Scientist: The target is a YdhG-like domain-containing protein, or possibly one domain of it: MTVVDDYISEFPEQTQSIMQQMRTIIHQEAPGVKEKISYGMPTFFTNGNLVHFAGYKKHIGFYPAPSAISQFEDQLKEYKYAKGSVQFPLNQPIPYDLIRKMVQFRVKESDL

The starting binder is a nanobody: EVQLVESGGGLVQAGGSLRLSCVASGITIENGYLAWYRQPPGNERDWVATILRSKTFYADSVKGRFTVSRDNAKNTLYLQMNSLEPEDTATYYCWDGDRDIWGQGTLVTVSS

Folding the sequences together gives this model.
């Protein structure tokens, strides 16, 4: 049991399933990435932080850093987003392919 | 209407202790997603501790010295701060993550 397992376990079953899939995608795209809790949420890091995600009542928050938000902004316009974050509503399909592309971008940017 | 009100801040000598309170009104905090943040003078707001339903999480800088807890009967979130250091000087804020609501803060000053 990891601290990220403990975090995820406190959410409803649907939210847990989504977070585990996002976690799987992050590990697939960033081999050797490590996990911790930072800023009160699951954090995936190498030498520095790569991405974060968090569960909320009606959405998932995804935090791929400002550079990824800027790079993918055209594909994020249907979502609520800010400088370093985007929200994916739980009552809509989660865009796993988009999440994967943003993780891939962050990996390349971070010289992994 | 919904409010979070922090109290218990003050001046304390290094090595001392304080207990902060965050009283919620207009909502119940039972099984809630609640956190403490702090803003040192002239700096960004930093995460301190989270109580997520039944689990607690702490920033590395406070782990072992601070304890977050909840009293459902009083609808109050607590932060017990022990072994205080001058670097703990900040305005401390209570946050409800389910509703994205902040309190107005309580100032803690730790003298050397």
């Amino acid at each position: 049991m990891t601290v990220v397992d403990d975090y995820i376990s406190e959410f409803p079953e649907q939210t847990q399933s989504i977070m585990q899939q996002m976690r799987t995608i992050i590990h697939q795209e960033a081999p050797g990435v490590k996990e911790k809790i930072s800023y009160g949420m699951p954090t995936f890091f190498t030498n520095g932080n790569l991405v974060h995600f968090a569960g909320y009542k009606k959405h998932i928050g995804f935090y791929p850093a400002p550079s990824a938000i800027s790079q993918f902004e055209d594909q994020l316009k249907e979502y609520k987003y800010a400088k370093g974050s985007v929200q994916f509503p739980l009552n809509q399909p989660i865009p796993y392919d988009l999440i994967r592309k943003m993780v891939q971008f962050r990996v390349k940017e971070s010289d992994l | 209407e919904v409010q979070l009100v922090e109290s218990g801040g003050g001046l304390v000598q290094a090595g001392g202790s304080l207990r902060l309170s965050c009283v919620a009104s207009g909502i119940t905090i039972e099984n809630g997603y609640l956190a403490w943040y702090r803003q040192p003078p002239g700096n960004e707001r930093d995460w301190v501790a989270t109580i997520l339903r039944s689990k607690t999480f702490y920033a590395d800088s406070v782990k072992g010295r601070f304890t977050v807890s909840r009293d459902n009967a009083k609808n109050t979130l607590y932060l017990q701060m022990n072994s205080l250091e001058p670097e703990d000087t900040a305005t401390y804020y209570c946050w409800d993550g389910d509703r994205d609501i902040w309190g107005q803060g309580t100032l803690v000053t730790v003298s050397s």

Where do they meet?

Colleague: The target site spans helical Val3, Asp6, Tyr7, Ser9 and Glu10, strand residues Ile37, Ser38 and Gly55, and loop residues Phe11, Tyr39, Gly40, Tyr56 and Lys57. The binder engages it through its three CDR loops and framework Trp47. Numbering is sequential along each chain, with no antibody scheme. All structures and outcomes here are computed rather than measured.

Scientist: Binder Leu52, in CDR2, rests against target Tyr7, Glu10 and Phe11, while CDR3's Gly97 and Asp98 graze target Tyr56 and Lys57, respectively. What happens to binding with p.Leu52Asn, p.Gly97Leu and p.Asp98Ser?

Colleague: It's predicted to get much weaker, with no reliable bound arrangement. Polar asparagine may suit that aromatic patch poorly, but this mutant can't separate the swaps.

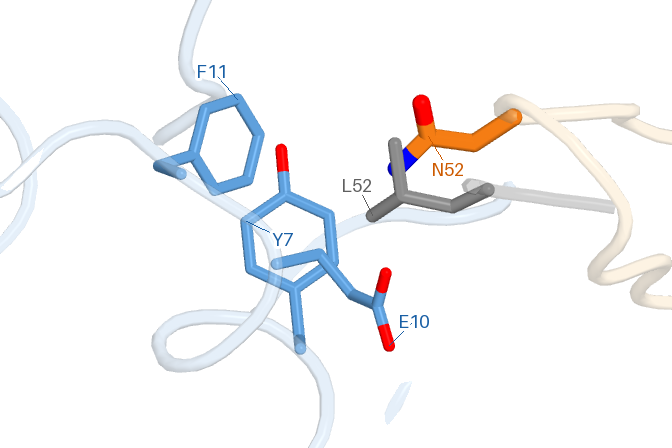
The p.Leu52Asn swap, with the old side chain gray, the new one orange, and target Tyr7, Glu10 and Phe11 blue. Only one of the repeated predictions is pictured each time, with dashes for its possible hydrogen bonds; the discussion ignores those that don't recur across predictions.

Scientist: Next to binder Leu52, Arg53 touches target Glu10. Give me a call on p.Leu52Ile, p.Arg53Pro and p.Gly97Leu: keep, cut, or indifferent?

Colleague: Cut; predicted binding worsens sharply, and the new contacts are uncertain. Proline restricts the backbone and isoleucine branches close to it, so either might distort CDR2.

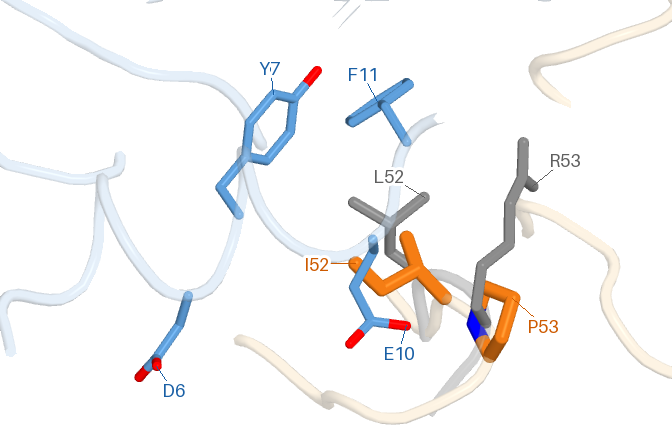
Swaps p.Leu52Ile and p.Arg53Pro, overlaid on the earlier pose near target Tyr7, Glu10 and Phe11.

Scientist: CDR2's Phe57 lies against target Asp6, Tyr7 and Ile37. Evaluate p.Phe57Leu with p.Leu52Ile and p.Arg53Lys: better binder, worse binder, or equivalent?

Colleague: A far worse binder in the prediction, without a convincing fit. Each swap is chemically conservative, which suggests that shape matters here.

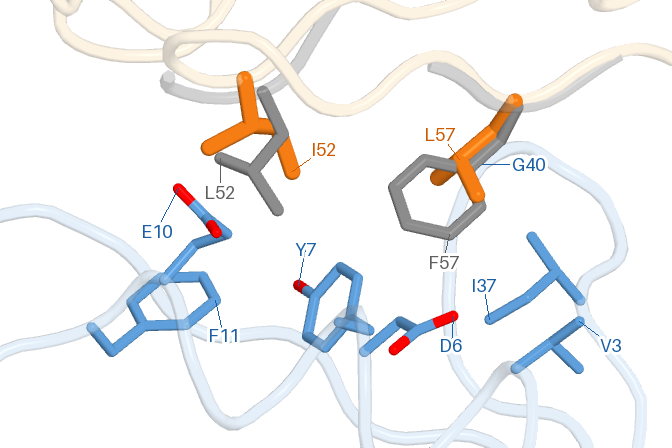
Swaps p.Leu52Ile and p.Phe57Leu, overlaid on the earlier pose near target Tyr7, Phe11 and Ile37.

Scientist: So if I introduce only p.Leu52Lys, replacing the leucine against target Tyr7, Glu10 and Phe11, does binding go down?

Colleague: Yes, predicted binding drops steeply, and no dependable complex emerges. Burying a charge against aromatic rings probably costs more than target Glu10 could repay.

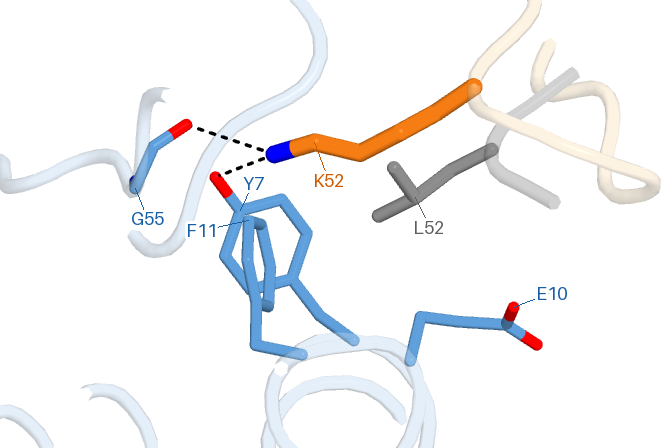
The p.Leu52Lys swap beside target Tyr7, Glu10 and Phe11.

Scientist: Binder Ser54 hydrogen-bonds to target Glu10 through backbone and side chain. CDR1's Glu30 and CDR3's Asp100 make no lasting contact. What happens with p.Glu30Ser, p.Ser54Gly and p.Asp100Asn?

Colleague: Modelled binding gets much weaker, leaving the binder's placement unclear. Glycine removes a bonding hydroxyl, but indirect effects from the other swaps could also be responsible.

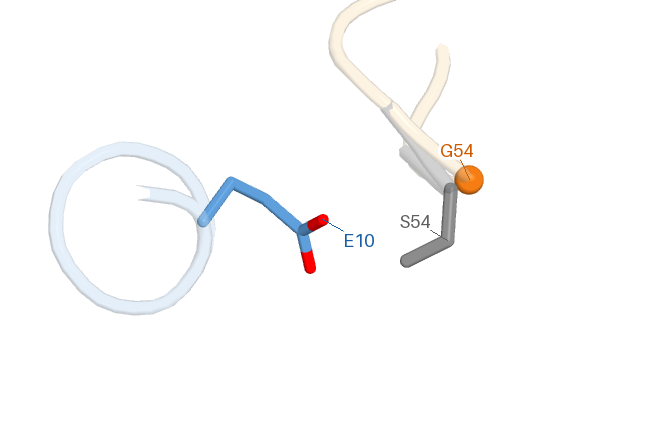
The p.Ser54Gly swap, overlaid on the earlier pose near target Glu10.

Scientist: CDR1's Tyr33 leans on target Tyr56. Your call on p.Tyr33Gln, plus p.Leu52Asp and p.Phe57Leu at the contacts around target Tyr7?

Colleague: Cut; computed binding is far worse, with no trustworthy contacts to read. Aspartate near target Glu10 may add repulsion while sacrificing hydrophobic packing. The glutamine can't be judged separately.

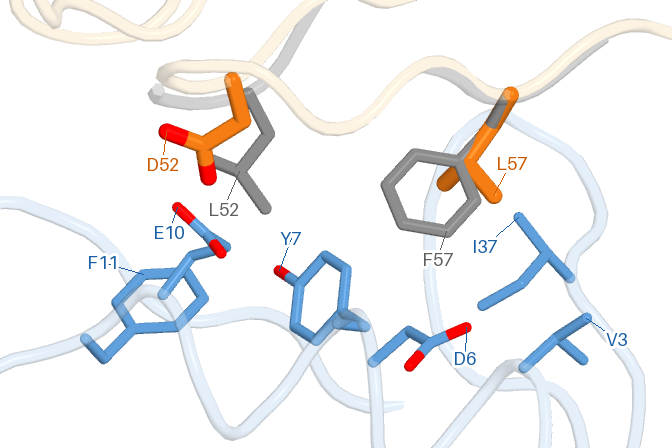
Swaps p.Phe57Leu and p.Leu52Asp, overlaid on the earlier pose near target Tyr7, Glu10 and Ile37.

Scientist: Evaluate p.Tyr33Trp, p.Phe57Trp and p.Gly97Asn. They enlarge two residues facing target Tyr56 and the ring against target Asp6, Tyr7 and Ile37.

Colleague: A much worse predicted binder, which can't be placed with confidence. The added bulk may crowd the interface. The starting design remains the current lead.

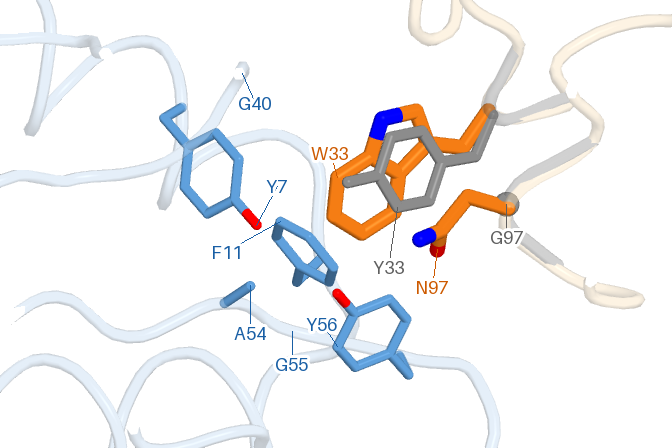
Swaps p.Tyr33Trp and p.Gly97Asn, overlaid on the earlier pose near target Phe11, Gly55 and Tyr56.

Scientist: Binder Tyr33 touches target Tyr56, binder Arg53 touches target Glu10, and CDR3's Arg99 has no steady partner. If I introduce p.Tyr33Gln, p.Arg53Tyr and p.Arg99Asn, does binding go down?

Colleague: No, it's predicted to go up, and this mutant becomes the current lead. Binder Gln33 still touches target Tyr56 and hydrogen-bonds to the backbone of target Gly55. Binder Tyr53 covers target Glu10 and Phe11, while the new asparagine stays unengaged. Binder Asp98 gains a hydrogen bond to target Lys57's backbone, though some packing on target Asp6 and Ile37 is lost. The added bonds and aromatic contact plausibly help, but no swap is isolated.

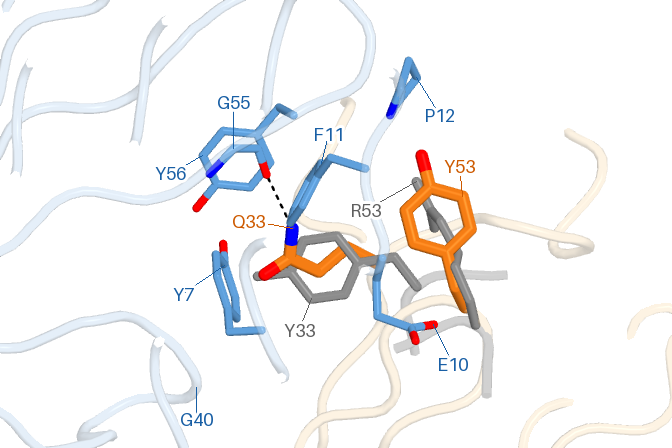
Swaps p.Tyr33Gln and p.Arg53Tyr beside target Glu10, Phe11, Gly55 and Tyr56.

Scientist: CDR1's Gly32 just brushes target Lys57. What happens with p.Gly32Leu, plus p.Tyr53Lys and p.Ser54Gly, which replace that new ring and the serine bonded to target Glu10?

Colleague: Nothing really; predicted binding is roughly unchanged, so the current lead stays. Binder Leu32 meets target Lys57. Target Glu10 loses the serine's bonds, but its backbone accepts one from binder Lys53 and its side chain forms a salt bridge with binder Lys55. Gains and losses may cancel.

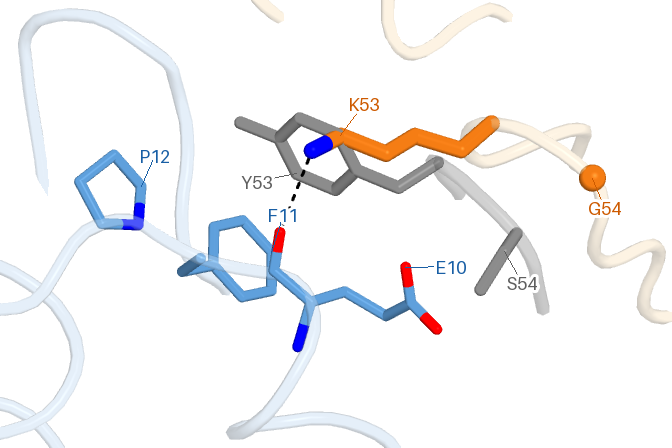
Swaps p.Tyr53Lys and p.Ser54Gly beside target Glu10, Phe11 and Pro12.

Scientist: Binder Gly97 hardly reaches target Tyr56. Give me a call on p.Gly97Ile alone: keep, cut, or indifferent?

Colleague: Keep; predicted binding improves, making this the current lead. Binder Ile97 sits against target Tyr56, probably covering ring surface that glycine leaves open. Among other adjustments, binder Gln33 shifts its packing from target Tyr56 to Phe11, and binder Lys55 forms a salt bridge with target Asp6.

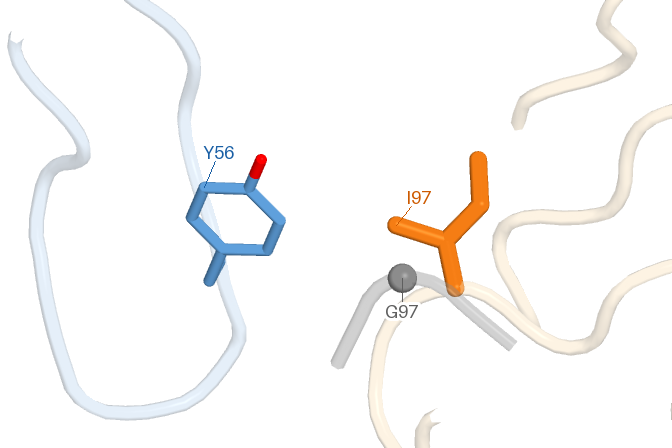
The p.Gly97Ile swap beside target Tyr56.

Scientist: Binder Tyr53 now bonds through its backbone to target Glu10, while binder Glu30 and Gly32 lack stable contacts. Evaluate p.Glu30Ser, p.Gly32Ala and p.Tyr53Trp: better, worse, or equivalent?

Colleague: A better binder, as modelled, and all three swaps join the current lead. Binder Trp53 keeps the backbone bond and spreads across target Glu10 and Phe11. Its broader ring is a plausible reason, although binder Ser30 and Ala32, still without stable contacts, could contribute indirectly.

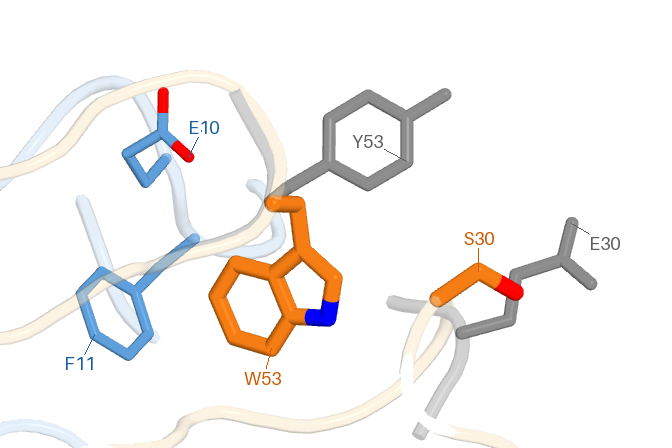
Swaps p.Tyr53Trp and p.Glu30Ser, shown with target Glu10 and Phe11.

Scientist: Binder Leu52 still nestles against target Tyr7, Glu10 and Phe11. If I introduce p.Leu52Lys in this background, does binding go down?

Colleague: Yes, it's expected to drop sharply, again with no credible docking. The gains elsewhere apparently can't compensate for a charge in that patch.

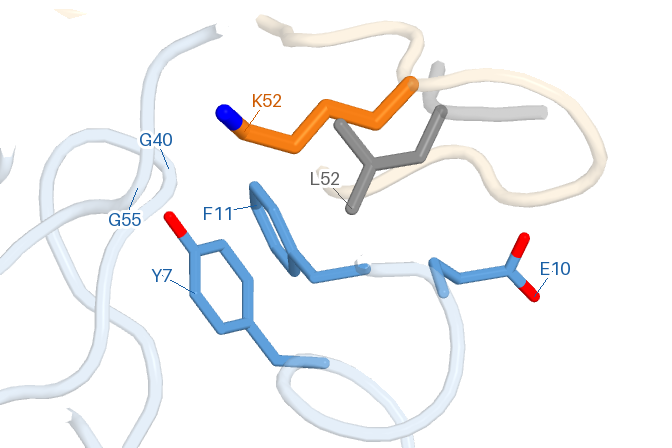
The p.Leu52Lys swap, shown with target Tyr7, Glu10, Phe11, Gly40 and Gly55.

Scientist: Binder Trp53 covers target Glu10 and Phe11, binder Ile97 covers target Tyr56, and binder Ala32 has no regular partner. What happens if we go with p.Ala32Gly, p.Trp53Arg and p.Ile97Gly?

Colleague: Computed binding gets weaker, so the current lead stands. Binder Arg53 forms a salt bridge with target Glu10 but misses Phe11. Binder Gly97 only skims target Tyr56, though binder Gln33 and Trp95 pick up contact there. The charge pair seems not to make up for the lost packing.

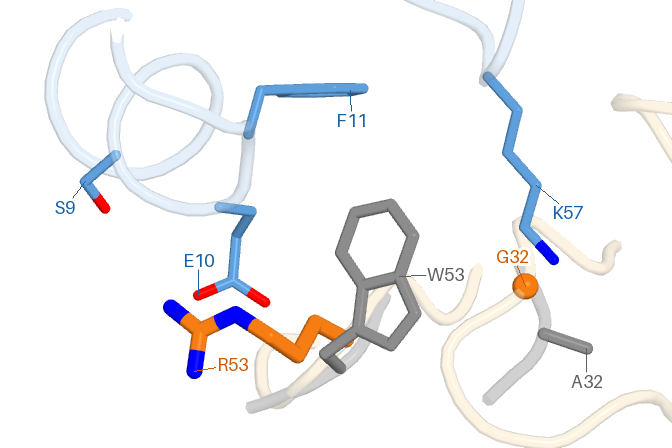
Swaps p.Trp53Arg and p.Ala32Gly, shown with target Glu10, Phe11 and Lys57.

Scientist: Binder Phe57 now touches target Val3, Asp6, Tyr7 and Ile37, while binder Leu52 and Ser54 both engage target Glu10. Your call on p.Leu52Gly, p.Ser54Glu and p.Phe57Arg?

Colleague: Cut; predicted binding worsens greatly, and the interface is unresolved. Two hydrophobic side chains disappear and an acid arrives near target Glu10, any of which could hurt.

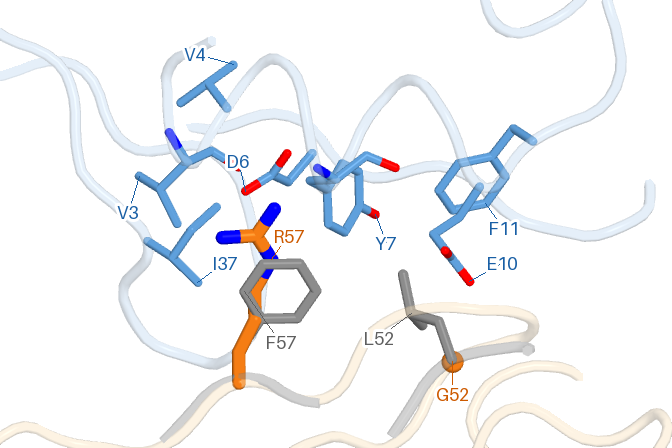
Swaps p.Phe57Arg and p.Leu52Gly, overlaid on the earlier pose near target Val3, Tyr7, Phe11 and Ile37.

Scientist: At those same contacts along the target helix, evaluate p.Leu52Ile, p.Ser54Gly and p.Phe57Val.

Colleague: A far worse binder by prediction, with no well-defined binding mode. Isoleucine and valine are hydrophobic, but may lack the shape and reach of leucine and phenylalanine.

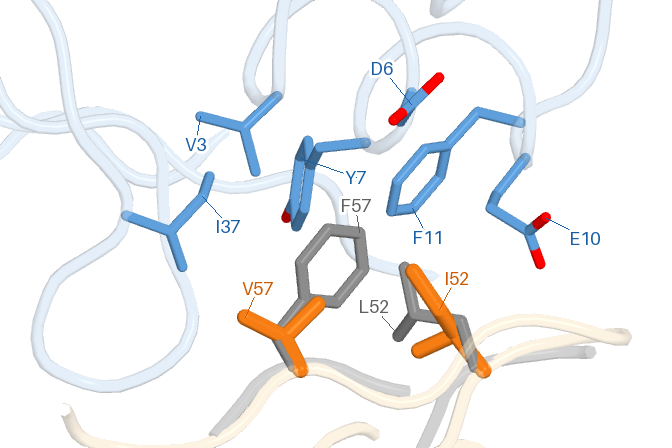
Swaps p.Leu52Ile and p.Phe57Val, overlaid on the earlier pose near target Tyr7, Phe11 and Ile37.

Scientist: Binder Lys55 touches target Glu10 and pairs with target Asp6. If I introduce p.Lys55Tyr, with p.Ser54Leu and p.Phe57Met at the neighbouring helix contacts, does binding go down?

Colleague: Yes, modelled binding falls a long way, and the bound geometry is uncertain. Losing a hydroxyl, a salt bridge and an aromatic ring together is probably too much.

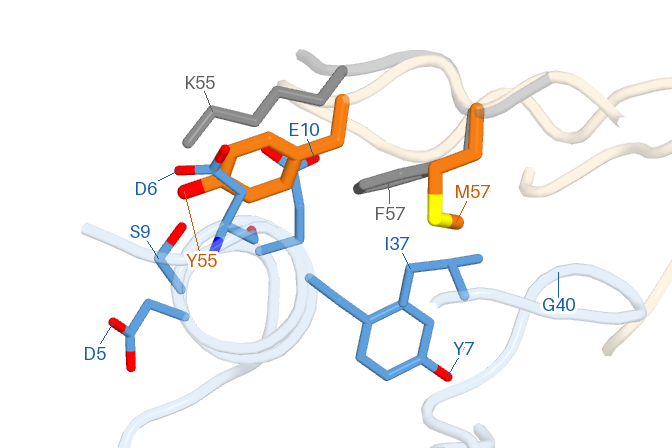
Swaps p.Lys55Tyr and p.Phe57Met, overlaid on the earlier pose near target Asp6, Tyr7, Glu10 and Ile37.

Scientist: Which design comes out best overall?

Colleague: The one carrying p.Glu30Ser, p.Gly32Ala, p.Tyr33Gln, p.Arg53Trp, p.Gly97Ile and p.Arg99Asn. It has a confidently modelled interface and is predicted to bind far better than the start: EVQLVESGGGLVQAGGSLRLSCVASGITISNAQLAWYRQPPGNERDWVATILWSKTFYADSVKGRFTVSRDNAKNTLYLQMNSLEPEDTATYYCWDIDNDIWGQGTLVTVSS

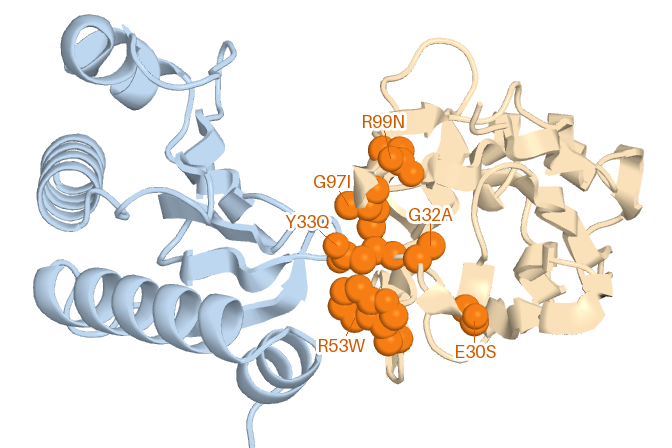
The whole final complex, with the target pale blue, the binder pale orange, and side chains that differ from the start as orange spheres.

Scientist: So what does this target want from a binder?

Colleague: The predictions favor well-shaped hydrophobic cover for its aromatic residues: binder Leu52 on target Tyr7 and Phe11, binder Phe57 on target Tyr7 and Ile37, a broad ring like binder Trp53 over target Glu10 and Phe11, and an aliphatic chain like binder Ile97 on target Tyr56. Only the leucine and isoleucine are backed by single swaps. Binder Trp47, never varied, covers target Ile37 through Gly40.

Around that packing, the favored design has polar partners: binder Gln33 and Asp98 for the target backbone at Gly55 and Lys57, binder Lys55 for target Asp6, and binder Ser54 for target Glu10, though one mutant loses that serine at no net cost.

The predictions argue against placing a charge at binder position 52, or giving up packing at binder positions 53 and 97 for a salt bridge. Even conservative swaps of binder Leu52 or Phe57 deserve caution, since every mutant altering either, usually alongside other changes, is predicted to bind far worse.